# Nanobody substitutions at the surface of an HNH domain protein

The site on this target, an HNH domain-containing protein from Pseudomonadota, posed a mixed chemical problem: a binder had to cover nonpolar side chains on helices and loops while accommodating the charged groups around them. All structures and outcomes described here were computed, and none was tested experimentally.

Target sequence: MRFIDIAFIVPPEGFADKVIAAQEDDDENIDKHSYVWRECKTSLKQASYDKCYYCEMKDIRSDGTVDHYRPKSKYKWAAYRFDNFRFACTFCNSRRTDQKTGEVGGKGANFPLFEGCVRATCPEESDNELPLLLDPCNAADPDALDYRTDGATVPKSEIETDPQRMRAVTSIEAYHLNHSDLQEARRQTAIEIQEKIIEAEASMKRFTNGDITARQAYSSAIRDLKRRLDQRAELSAFSKRVLQAYRNKPLVEQILAAA

Starting nanobody: QVQLVESGGGLVQAGGSLRLSCAASGFTFSENHMGWYRQAPGKQRELVAAITSDGRILYADFVKGRFTISRGNAKNTVYLQMNSLSVEDTAVYYCATWDSPGGNVFAQAYWGQGTQVTVSS

Residues are numbered sequentially along each chain, not by an antibody scheme.

## A107R

Ala107, in the binder's third complementarity-determining region (CDR3), lay against target Pro11 and Phe82. With arginine there, the design underperformed in silico, and the starting nanobody remained the working design. No reliable binding pose emerged, perhaps because a long, charged side chain did not fit this nonpolar space.

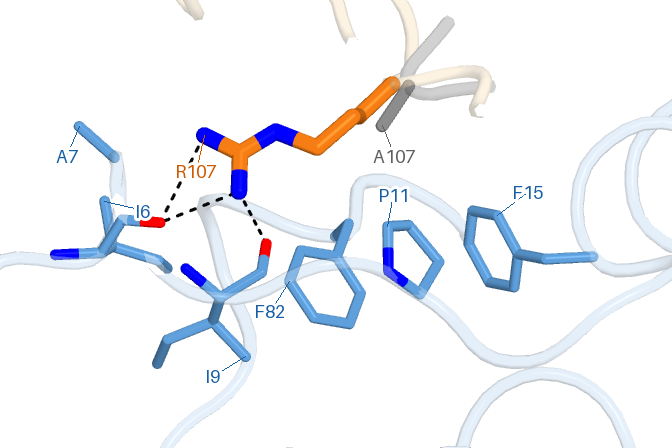
A107R beside target Pro11, Phe15 and Phe82, with the old side chain gray, the new one orange and target residues blue. Each close-up shows one of several predicted models, with close polar atoms joined by dashes; the text goes by what most predictions agree on, which may be fewer bonds.

## H33F+L58Y+P101K

Binder His33 (CDR1), Leu58 (CDR2) and Pro101 (CDR3) touched target Ala7, Phe8 and Asp83, respectively. Replacing all three greatly reduced predicted binding, and the set was discarded. The nanobody could not be placed with confidence, leaving no contacts to explain the loss.

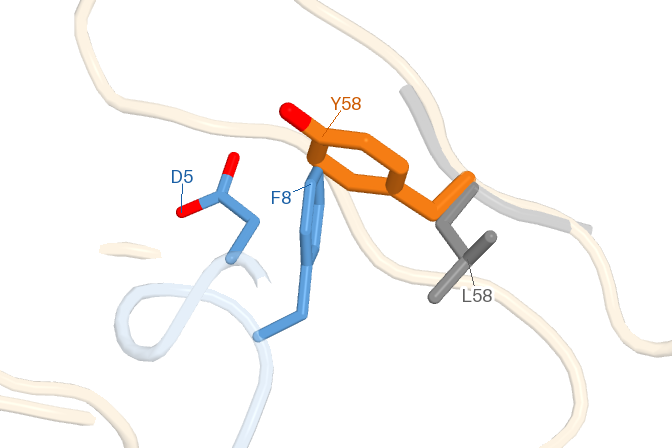
L58Y overlaid on the earlier design's pose, near target Asp5 and Phe8.

## A109S

Ala109 in CDR3 only grazed target Val10 and Pro11. Serine was expected to help and entered the working design. It formed a hydrogen bond to the backbone of target Pro11, while binder Trp111 gained contact with target Glu13. A small hydroxyl probably suited this loop because it could reach the backbone without crowding it.

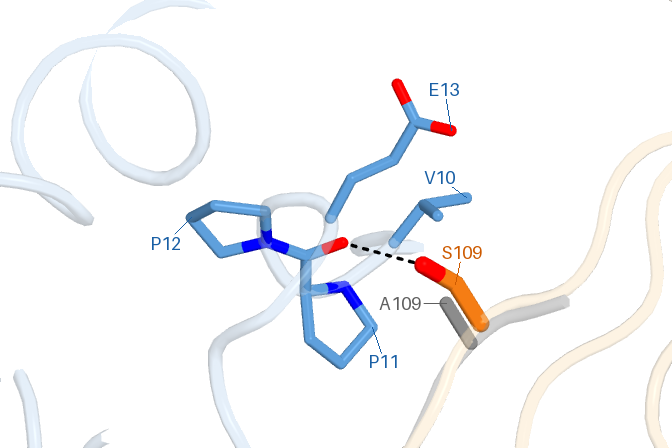
A109S beside target Val10, Pro11, Pro12 and Glu13.

## S109F

The new Ser109, hydrogen-bonded to target Pro11, was changed to phenylalanine. The predicted effect was strongly negative, so serine stayed. The complex had no dependable pose, plausibly because the ring both lacked the hydroxyl and needed more room than the loop allowed.

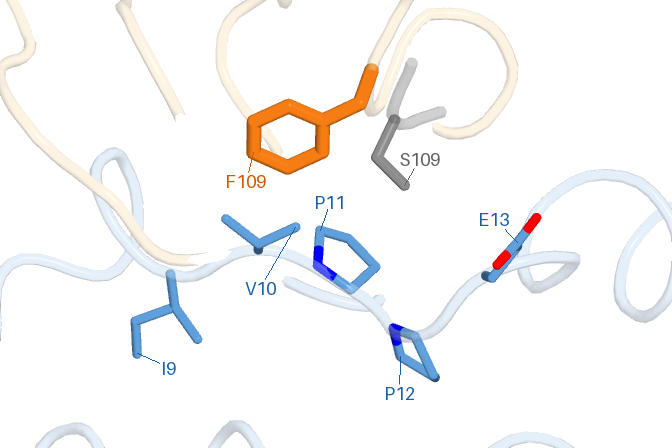
S109F beside the target loop from Ile9 to Glu13.

## F106P

Phe106 in CDR3 rested on target Val19, Ile20 and Gln23. The proline variant was expected to be a much stronger binder and became the working design. Pro106 covered Ala16, Val19 and Ile20 on the target helix. Binder Ser109 also gained packing against target Pro11, while binder Arg56 lost its packing against target Phe8. Proline's compact ring may have seated better on the helix while restraining the CDR3 backbone.

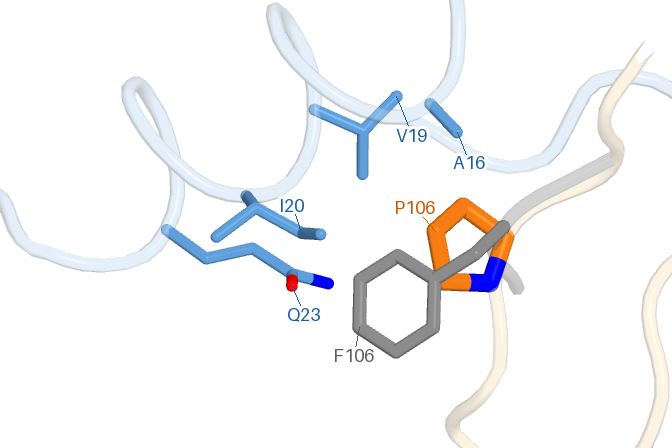
F106P beside target Ala16, Val19, Ile20 and Gln23.

## R56G

Arg56 in CDR2 formed a salt bridge with target Asp5. Glycine sharply reduced predicted binding and was not retained. Gly56 merely brushed target Phe8, and the salt bridge was gone. New contacts elsewhere, with target Pro12, Gln46 and Gln231, did not compensate. The charge pair was probably important, although glycine may also have loosened the loop.

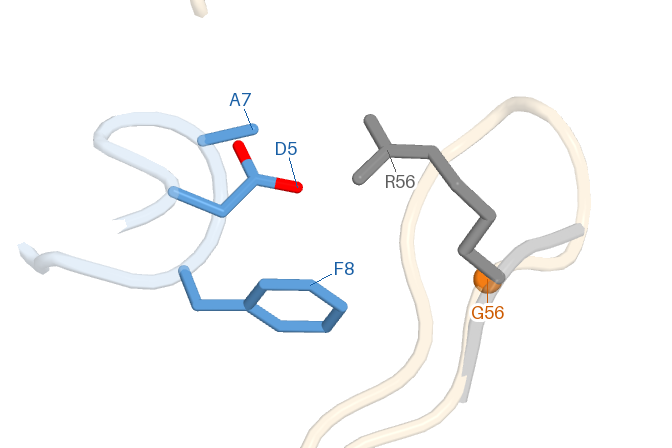
R56G beside target Asp5, Ala7 and Phe8.

## I57Y+L58W+P101Y

Binder Leu58 leaned on target Phe8, while binder Ile57 and Pro101 had only marginal contact with target Phe8 and Arg81, respectively. The triple aromatic design underperformed by a wide margin in silico and was set aside. Tyr57 and Trp58 preserved the earlier contacts and Tyr101 settled against target Arg81, but binder Trp111 lost target Glu13. The added bulk may have shifted the interface, though no single substitution could be blamed.

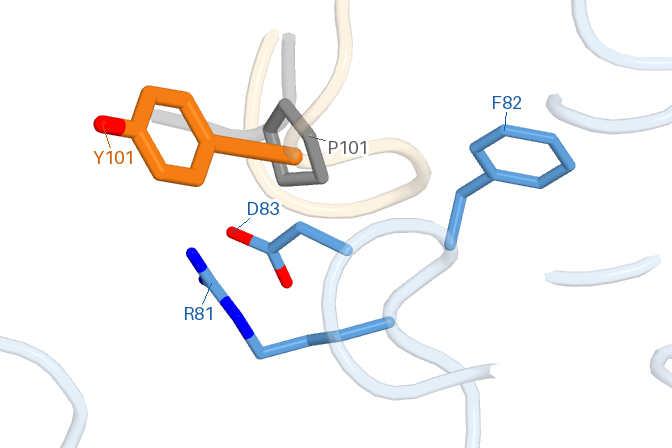
P101Y beside target Arg81, Phe82 and Asp83.

## T52R+L58F+P101A

Binder Thr52 and Leu58 both contacted target Phe8, and binder Pro101 skimmed target Arg81. Together, the substitutions were expected to hurt considerably, and none was kept.

Arg52 formed a salt bridge with target Asp5 and touched Ala7 and Phe8. Binder Phe58 stayed on Phe8, and the Ala101 backbone hydrogen-bonded to target Arg81. Contacts with target Gln46 and Gln231 also appeared. However, binder Asp61 lost a salt bridge to target Arg232, and binder Pro106 lost target Ile20, suggesting that local gains came at the expense of the overall fit.

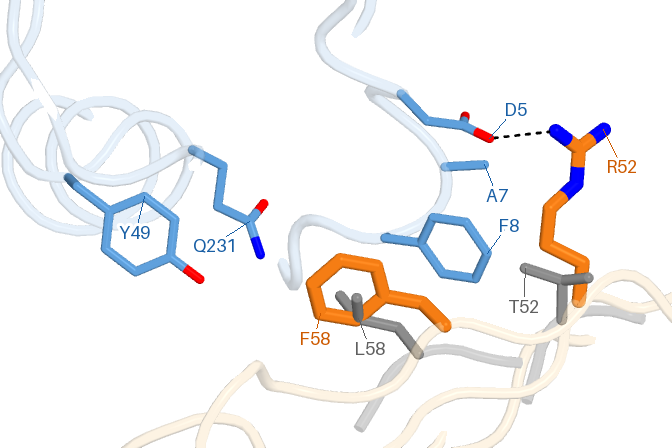
T52R and L58F near target Asp5, Ala7, Phe8, Tyr49 and Gln231.

## S100L

Ser100 in CDR3 had no consistent contact with the target. With leucine, predicted binding was essentially unchanged, and the working design kept serine. Leu100 did reach target Ile6 and Phe82, so extra nonpolar contact was not by itself enough to help.

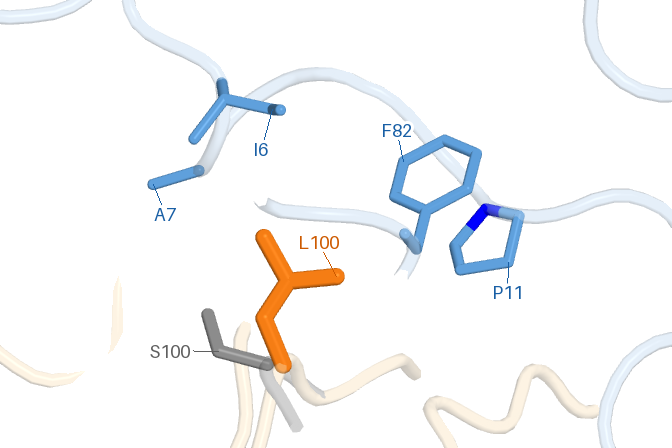
S100L beside target Ile6, Ala7, Pro11 and Phe82.

## S53N+D99T+G102S

Ser53 in CDR2 and Asp99 and Gly102 in CDR3 all lacked a stable partner on the target. The combined substitutions improved predicted binding and were carried forward. Thr99 lightly touched target Pro11 and binder Ala107 gained packing against target Phe82, while Asn53 and Ser102 still made no lasting contact. These contacts explained little, and an indirect effect on loop shape or charge was possible.

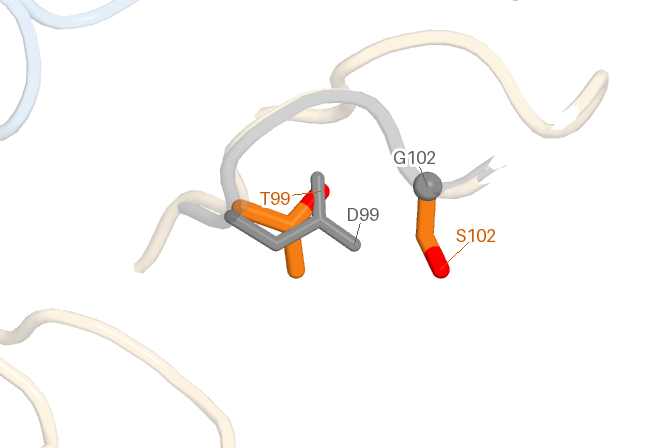
D99T and G102S, with no target residue close enough to be drawn.

## H33W+A50G+S109T

Binder His33 and Ala50 sat against target Ala7 and Phe8, respectively, and binder Ser109 now hydrogen-bonded to the backbone of target Pro11 and Pro12. This design was expected to be a far weaker binder and was dropped. Its pose was uncertain. Crowding by tryptophan or threonine and loss of the alanine methyl group were all plausible causes that could not be separated.

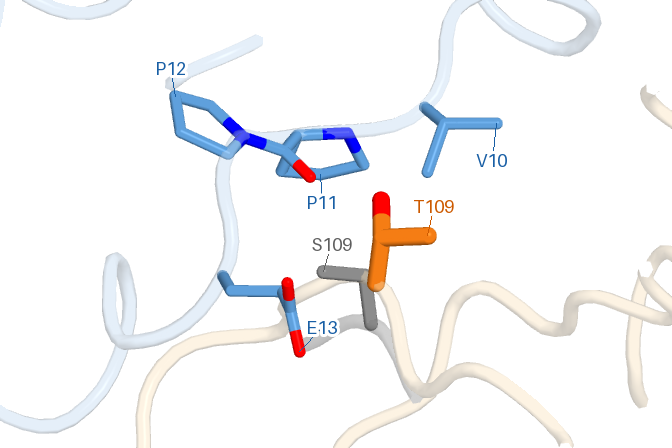
S109T overlaid on the earlier design's pose, beside target Val10 to Glu13.

## T52F+R56H+L58F

In CDR2, Thr52 and Leu58 lay against target Phe8, and Arg56 paired with target Asp5. Replacing them had a large negative predicted effect, so the working design stood. Both phenylalanines contacted Phe8, and Phe52 also reached target Ala7, but His56 made no salt bridge. Binder His33, Ala50 and Asp61 lost their respective contacts with target Ala7, Phe8 and Arg232. As with R56G, the missing charge pair probably contributed, and the larger rings may have displaced their neighbors.

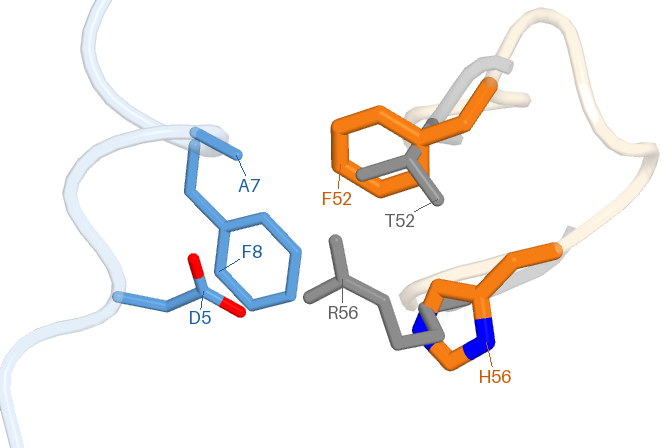
T52F and R56H beside target Asp5, Ala7 and Phe8.

## L58K+P101A+Q108S

On the binder, Leu58 contacted target Phe8, Pro101 met target Arg81 and Asp83, and Gln108 touched target Ala16. The predicted effect of replacing them was roughly neutral, and the set was not adopted. Lys58 still lay on Phe8, presumably through its flexible hydrocarbon chain. Ala101 retained Asp83, and Ser108 only grazed target Pro11 and Ala16. Tolerance of P101A here suggested that the loss with T52R+L58F+P101A arose mainly in CDR2.

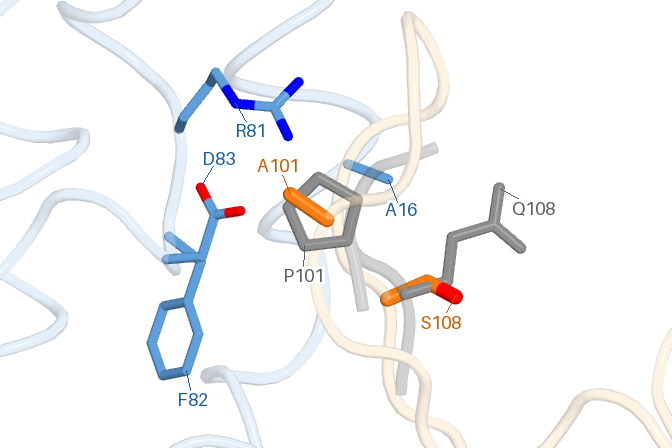
P101A and Q108S near target Ala16, Arg81, Phe82 and Asp83.

## Q108F

Binder Gln108, resting on target Ala16, was replaced alone with phenylalanine. The design performed about the same in silico, and glutamine was retained. Phe108 made only glancing contact with target Pro11 and Ala16, while binder Ala107 lost its packing against target Pro11 and Phe82. The ring apparently found no pocket to fill.

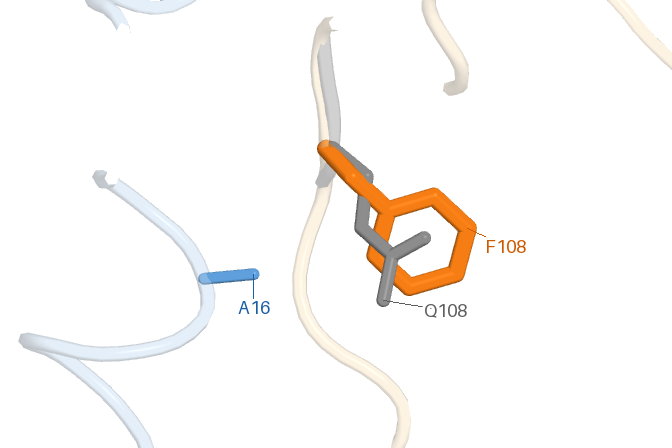
Q108F beside target Ala16.

## L58F+W98I+P101H

Binder Trp98 hydrogen-bonded to the backbone of target Ala7 and spanned Phe8, Val10 and Pro11. Binder Leu58 also touched Phe8, and binder Pro101 met target Arg81 and Asp83. The three substitutions greatly reduced predicted binding and were rejected. No trustworthy pose was obtained. Isoleucine could supply neither the indole's hydrogen bond nor its broad face, making W98I a likely contributor, although it was never tested alone.

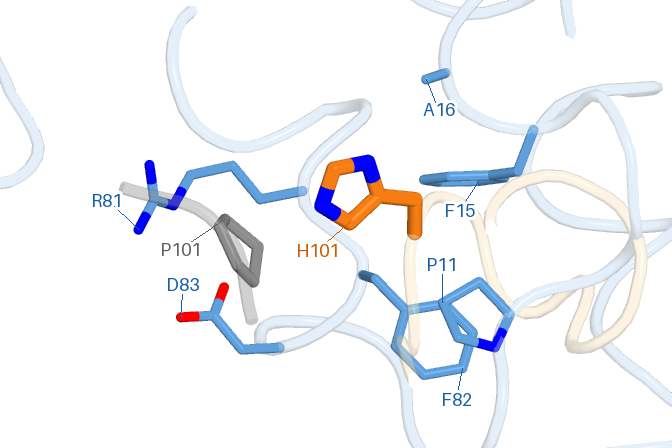
P101H overlaid on the earlier design's pose, with target residues including Arg81, Phe82 and Asp83.

## S53N+D99T+G102S+F106P+A109S

The best design carried these five substitutions. It far outperformed the starting nanobody in silico, and its interface was predicted with confidence.

Final sequence: QVQLVESGGGLVQAGGSLRLSCAASGFTFSENHMGWYRQAPGKQRELVAAITNDGRILYADFVKGRFTISRGNAKNTVYLQMNSLSVEDTAVYYCATWTSPSGNVPAQSYWGQGTQVTVSS

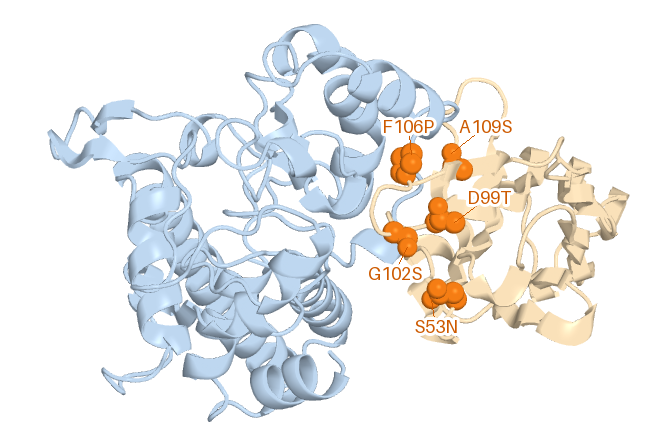
The final complex, with the target pale blue, the binder pale orange and side chains that differ from the start as orange spheres.

The predictions favored a binder that covered the target segment from Asp5 to Glu13. Binder Trp98 lay at its center, with His33, Tyr37, Ala50, Thr52, Leu58 and Trp111 packing along the same stretch. Two polar interactions were favored at its ends: arginine at binder position 56 to pair with target Asp5, and serine at 109 to hydrogen-bond to the loop backbone. Compact nonpolar residues suited the adjoining surface, with proline at 106 against the target helix and alanine at 107 against target Pro11, Phe15 and Phe82.

Binder positions 100 and 108 tolerated change without benefit. The predictions disfavored removing Arg56, or placing arginine at 107 or phenylalanine at 109. On the less certain evidence of combined substitutions, they also argued against replacing Trp98, enlarging residues 33 and 52, or introducing aromatic rings at 58 and 101.